Biochemist: The site on our target, a degradation protein from the Terrabacteria group, sets greasy rings beside polar loops and a helix bearing both charges. How does a nanobody satisfy all three?

The target sequence is MMGQAVDTRSLPVMPFGPFTLRPFAGDQLMLVRVEAPAGAKTPAHAHPHEQMCLVISGRLRFRIGDEERVLGPFEAIHIPSGMEHEAEALEAVVFYDIFHPVREDYLERLAASDECA

The starting nanobody is QVQLVESGGGSVQAGGSLRLSCAASGTTSRLSAFGWFRQAPGKEREGVAALRKDTGKTYYADSVKGRFTVSLDNAKNTVYLQMNSLKPEDTALYYCAATRLYDGFHLDDENYDYWGQGTQVTVSA

Backbone model:
């Protein structure tokens, strides 16, 4: 079996509010490069996908349930399936999200944007 | 593909009520959220209300909190907007929208990929 290699910085953009997402999907796993300016904040949300987040640069505040944590470079956090969470960029940030299974909603969004005029 | 059809618009005097409906059809099983948006002449489209299908959580613009209620009939794939205590400033073309994103900015139109044609609501003083 042959793997696919990419430069994640070159992948197609999926805009998501102030966040720029670049998904890379395998069969069961998805890696997403995320960039955001200081002050960018997600709404609280949940999904069935298990998630990890790895910060590359900047500082990212996570809230998961009642727990809150600030992540700096090379720090990671695990988000269990179905658990409500939110994130805020305290500085301009680059991080990667990892999902299992793949975020089919992201893939469909990218495909749908090609079909919308 | 997903089709959205709004109905229930019309004219009403200030203080009155209307209920908008939005029937979703097509590949609807993976829709994750519905939103109601509105656009008055000469203004930008703005988010009014939204509902997460998976959690039932609702979101409202400050201008409509306490007056509008969004709800969903899962069996019919139909989302409703109950509009009470209507004001002339609620006059607009109202759009139903849907997304498959599990997360997102629920009152931001950029997060919705499927849109209806709109239904007019006119509130006279």

Structural biologist: Every structure and binding effect here comes from computation rather than measurement. Numbering is sequential along each chain.

Biochemist: The start has no reliable pose, so no contacts are assigned. How would binding shift with R30Y in CDR1, plus G104R and D113Y in CDR3?

Structural biologist: It would likely weaken. The placement stays uncertain, so contacts cannot say why.

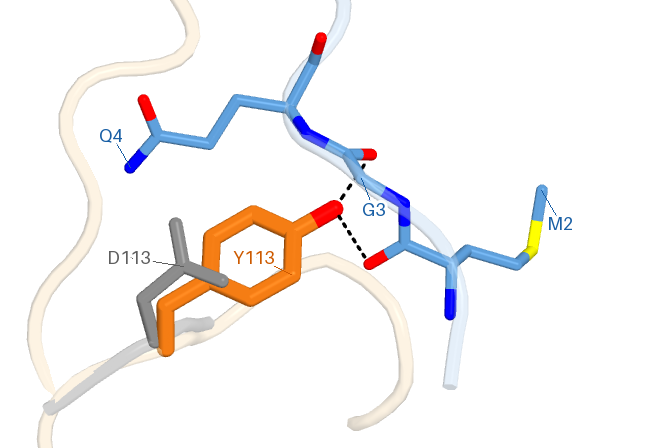
D113Y near target Met2, Gly3 and Gln4, the old binder overlaid on the new pose, with old side chain gray, new orange and target residues blue. Each close-up shows one of several predicted models, with close polar atoms joined by dashes; the text counts only contacts that most of the models share.

Biochemist: Again from the start, with no known partners, is the effect of Y102Q, F105T and D113Y in CDR3 positive, negative or null?

Structural biologist: Negative, by prediction, and still without a dependable pose. Losing two aromatic rings may remove useful packing surface.

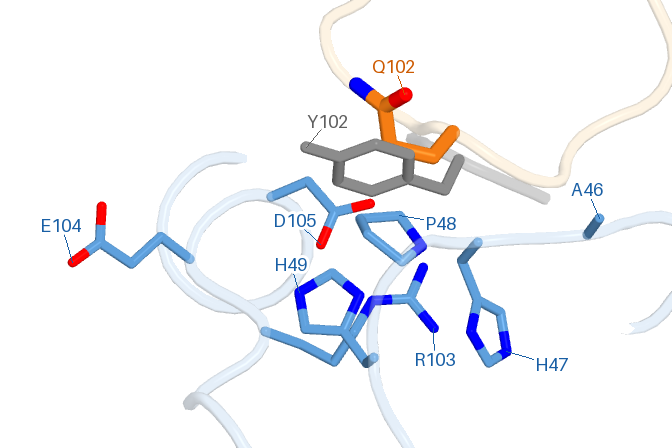
Y102Q with target Ala46 to His49 and Arg103 to Asp105.

Biochemist: Is binding lower or higher after G104A and H106P, two CDR3 positions likewise without assigned contacts?

Structural biologist: Higher in the prediction, making this the running best. A credible pose appears: binder Ala104 grazes target Phe16 and Pro43, and binder Pro106 rests against that same proline. Both substitutions restrict the backbone, so together they may hold the loop in a shape that fits.

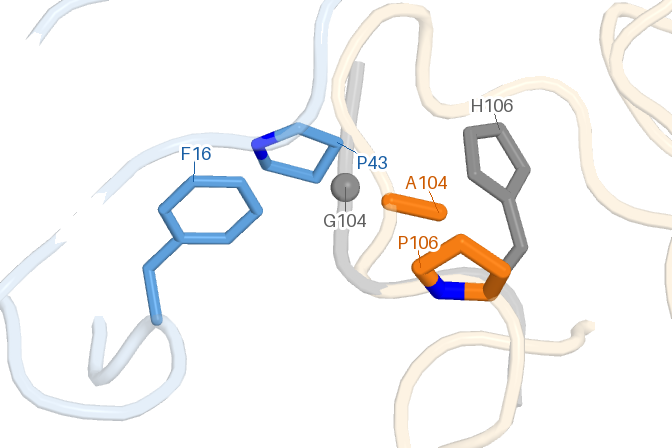
G104A and H106P with target Phe16 and Pro43.

Biochemist: Next come Y102L, N111D and D113V. Binder Tyr102 lies against target His47 to His49 and Arg103 to Asp105, hydrogen-bonding to Glu104 and, through backbone, Asp105. Binder Asn111 makes a backbone hydrogen bond with target Arg109, and binder Asp113 a salt bridge. True or false: this design binds less tightly than the running best?

Structural biologist: True, it is predicted to bind far less tightly, and the pose becomes unreliable. Leucine lacks tyrosine's ring and hydroxyl, and valine cannot form a salt bridge; either could matter.

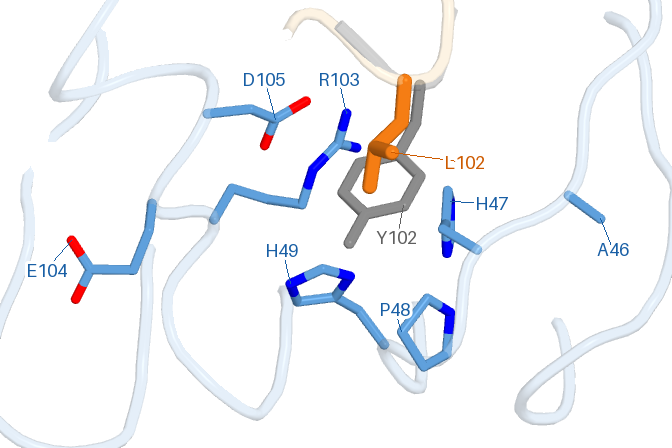
Y102L with target Ala46 to His49 and Arg103 to Asp105.

Biochemist: Binder Asp103 pairs with target Arg103, hydrogen-bonds to Tyr106 and touches Phe16 and His45, though near the like-charged Asp105. Binder Phe105 covers target Phe16 to Phe19 and Pro43. Would ordering D103S with F105L give me a better binder?

Structural biologist: No, a much worse one is expected, with no trustworthy pose. Serine gives up the charge and leucine the broad flat face, which probably outweighs any relief from repulsion.

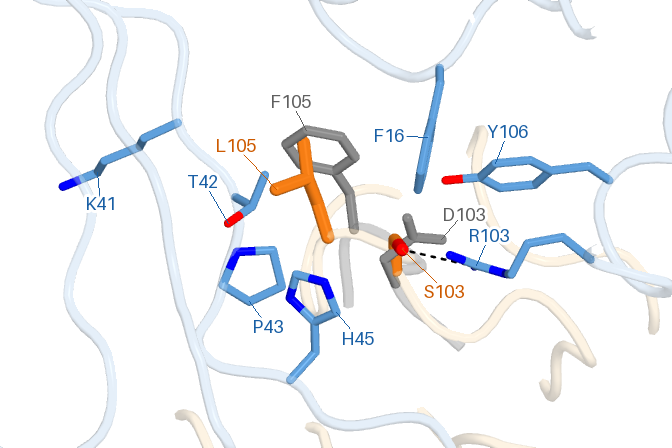
D103S and F105L with target Phe16, Lys41 to Pro43, His45, Arg103 and Tyr106.

Biochemist: In CDR3, Leu107 has no consistent partner, and Asn111 has its backbone bond with target Arg109. Does L107F with N111Q raise, lower or preserve binding?

Structural biologist: It raises predicted binding and becomes the running best. Binder Gln111 keeps the bond and also reaches target Phe16, plausibly through its extra length. Binder Phe107 finds no lasting contact, so its share is unclear.

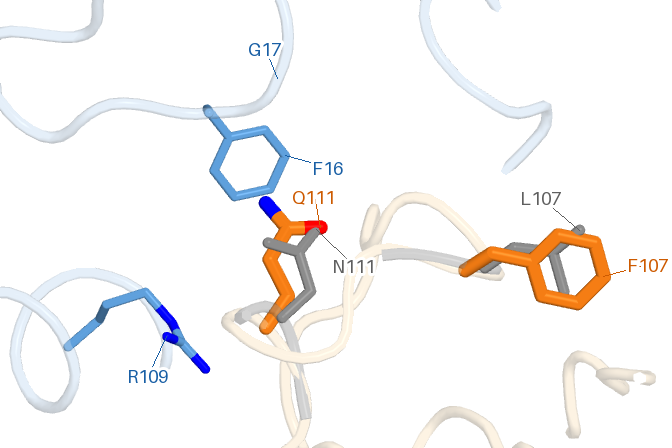
N111Q and L107F with target Phe16, Gly17 and Arg109.

Biochemist: In CDR3, Arg100 pairs with target Glu108, Leu101 nestles against target Phe16, Asp105, Tyr106 and Arg109, and Asp103 holds target Arg103. How would binding shift with R100L, L101R and D103R?

Structural biologist: It would likely weaken sharply, and no convincing pose remains. The new arginines would face target Arg109 and Arg103, so repulsion is a reasonable suspect.

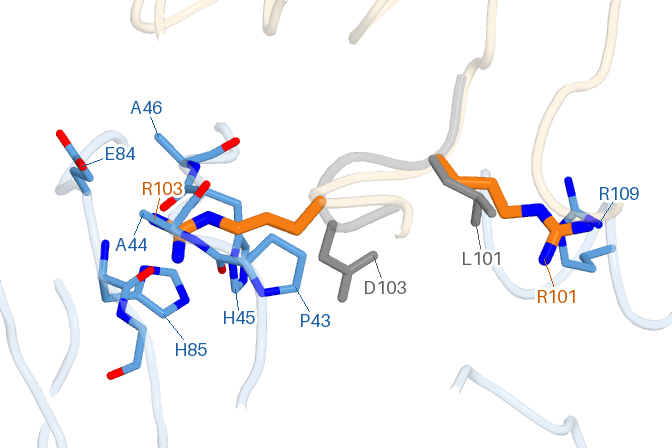
L101R and D103R, the variant overlaid on the earlier pose, with target Pro43 to Ala46, Glu84 to Glu86 and Arg109.

Biochemist: Asp54 in CDR2 brushes target Ala46, binder Arg100 has its salt bridge, and binder Phe105 spans the patch from target Phe16 to Phe19, Lys41 and Pro43. What is the effect of D54N, R100K and F105K?

Structural biologist: Strongly negative, as modelled. Binder Asn54 hydrogen-bonds to target Ala46's backbone and binder Lys100 keeps the bridge, but binder Lys105 only skims target Lys41 and Pro43. Binder Arg52 gains contacts while Thr55 loses one. The likeliest cost is uncovering the greasy patch and putting a positive charge beside target Lys41.

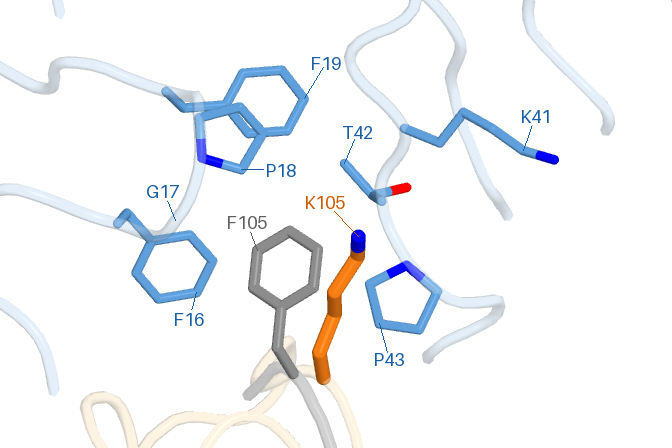
F105K with target Phe16 to Phe19 and Lys41 to Pro43.

Biochemist: Binder Ala104 lightly touches target Phe16 and Pro43, and binder Gln111 meets target Phe16 and Arg109. Is binding lower or higher after A104G and Q111N?

Structural biologist: Much lower, by prediction, and the pose is no longer dependable. An earlier design holds its pose with Asn111, so I suspect glycine's flexibility, though it is not tested alone.

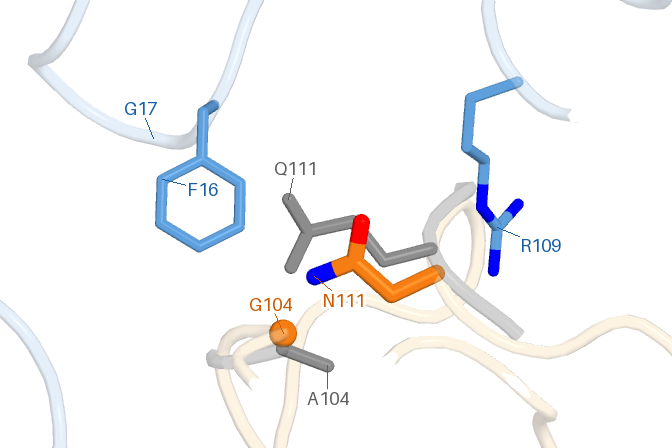
Q111N and A104G with target Phe16, Gly17 and Arg109.

Biochemist: Arg30 in CDR1 forms salt bridges with target Glu104 and Glu108, and binder Arg100 shares the latter. True or false: R30K with R100H binds less tightly?

Structural biologist: True, weaker binding is predicted. Binder Lys30 has no stable partner, and binder His100 just grazes target Asp105 and Glu108. Lysine lacks arginine's forked tip and histidine is mostly neutral, so the acidic helix face probably loses its countercharges with little in return.

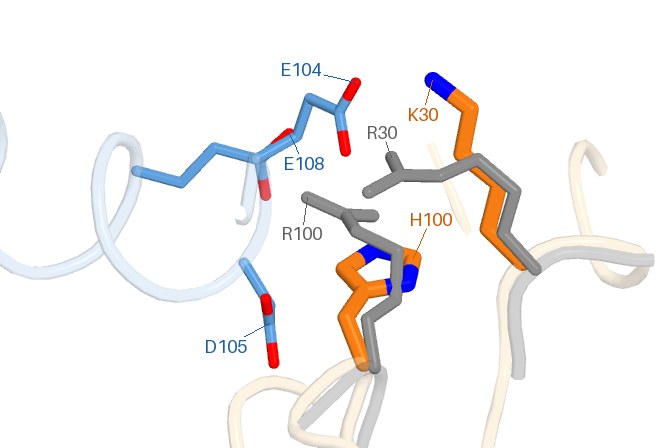
R100H and R30K with target Glu104, Asp105 and Glu108.

Biochemist: In CDR2, Asp54 brushes target Ala46, and Tyr59 brushes target Pro43 and Ala44. Would ordering D54R with Y59N give me a better binder?

Structural biologist: Yes, a better one is expected, and it becomes the running best. Binder Arg54 skims target Pro48, Asn59 has no regular contact, and Thr55 stops leaning on target Glu84. The contacts do not explain the gain; added positive charge may suit this acid-rich surface.

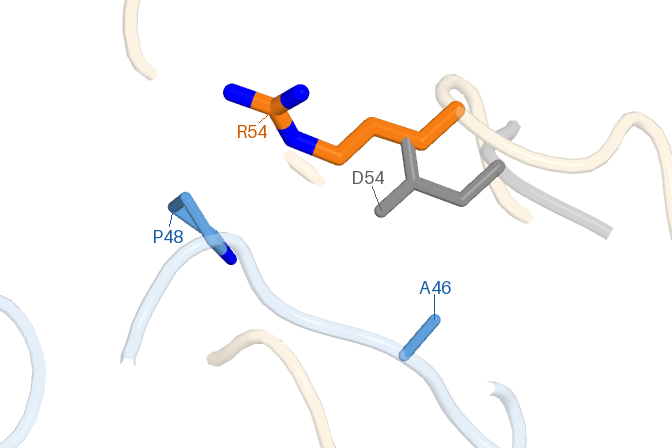
D54R with target Ala46 and Pro48.

Biochemist: Binder Arg100 still pairs with target Glu108, and binder Phe105 still covers the greasy patch. Does R100F with F105M raise, lower or preserve binding?

Structural biologist: It greatly lowers predicted binding. Binder Phe100 lies on target Asp105 and Glu108. Binder Met105 keeps target Phe16, Phe19 and Pro43 but misses Gly17, Pro18, Lys41 and Thr42. New contacts from binder Arg52 and Lys57 do not compensate. A flexible chain seems a poor replacement for that ring, though a salt bridge also goes.

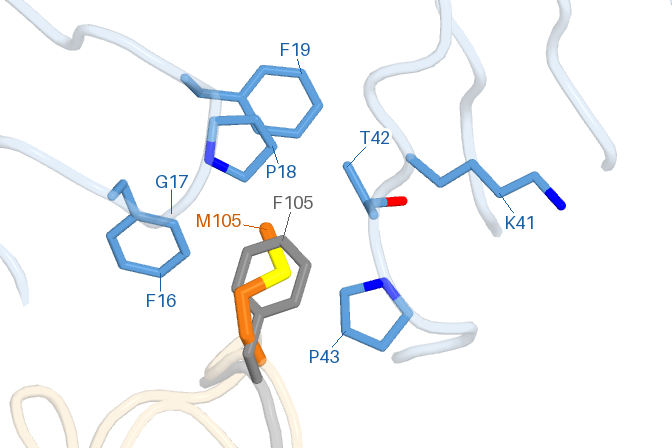
F105M with target Phe16 to Phe19 and Lys41 to Pro43.

Biochemist: Binder Asn59 has no fixed partner, and Arg100 has its bridge to target Glu108. How would binding shift with N59Y and R100F?

Structural biologist: It would likely weaken. Binder Tyr59 just reaches target Ala44, and binder Phe100 rests only on target Glu108, perhaps too little packing to repay the lost bridge.

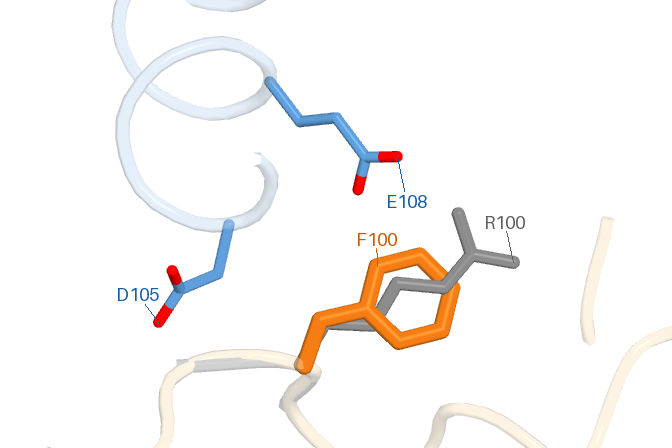
R100F with target Asp105 and Glu108.

Biochemist: Thr55 in CDR2 grazes target Ala46, while binder Arg100 and Asp113 pair with target Glu108 and Arg109 respectively. What is the effect of T55I, R100F and D113Y?

Structural biologist: Positive in the prediction, giving a new running best. Binder Ile55 settles against target Ala44 and Glu84, and binder Phe100 spans target Asp105, Glu108 and Arg109. Binder Tyr113 hydrogen-bonds to target Arg109 and touches Ala112. Binder Arg52 gains a contact, while Leu101 and Glu110 each lose one. Charged side chains have nonpolar stems, and covering them broadly may repay both lost bridges.

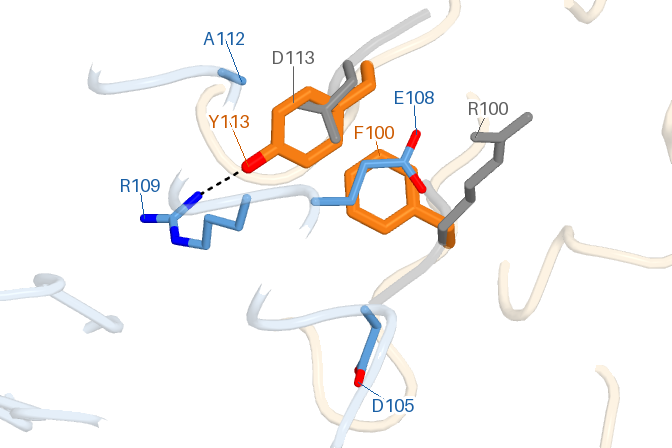
R100F and D113Y with target Asp105, Glu108, Arg109 and Ala112.

Biochemist: With binder Ile55 on target Ala44 and Glu84, and Phe100 across the helix, is binding lower or higher after I55T and F100R?

Structural biologist: Far lower, as computed. Binder Thr55 only skims target Ala46 and Glu84, and binder Arg100 grazes target Asp105 and Glu108 without regaining its bridge. Binder Tyr113 loses its hydrogen bond, suggesting that it needs the support of one or both larger nonpolar residues.

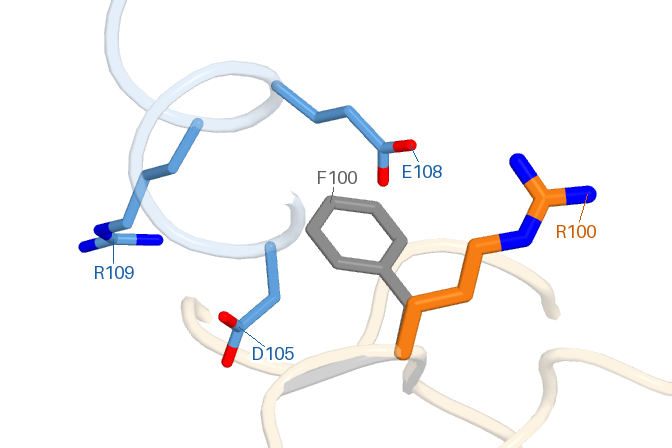
F100R with target Asp105, Glu108 and Arg109.

Biochemist: Which design is best overall?

Structural biologist: The one carrying G104A, H106P, L107F, N111Q, D54R, Y59N, T55I, R100F and D113Y. It has a confidently modelled interface and is predicted to bind far better than the start.

Its sequence is QVQLVESGGGSVQAGGSLRLSCAASGTTSRLSAFGWFRQAPGKEREGVAALRKRIGKTNYADSVKGRFTVSLDNAKNTVYLQMNSLKPEDTALYYCAATFLYDAFPFDDEQYYYWGQGTQVTVSA

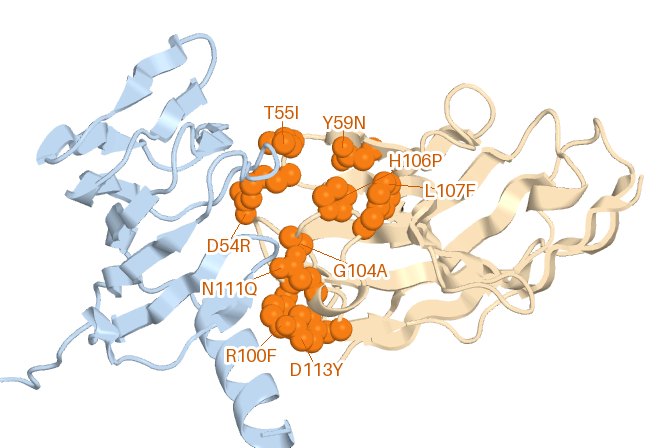
The final complex, target pale blue and binder pale orange, with side chains that differ from the start as orange spheres.

Biochemist: So what does this target want?

Structural biologist: The predictions favor a CDR3 that carries most of the interface, probably braced by Ala104 and Pro106. Binder Phe105 supplies a flat ring for the patch around target Phe16 and Pro43, with binder Leu101 and Gln111 also on that phenylalanine. Binder Tyr102 offers a ring and hydrogen bonds between target His47 and Glu104, and binder Asp103 an acid for target Arg103.

Along the helix, they favor binder Arg30 opposite target Glu108, and the aromatic Phe100 and Tyr113 in combination with Ile55, which joins binder Arg52 and Arg54 on the loop around target Ala44 to His47.

They disfavor designs with glycine at binder position 104, a nonaromatic residue at 102 or 105, arginines at 101 and 103, or a salt bridge traded for scant packing. Because substitutions come in groups, these preferences are firmer for the combinations than for any single residue.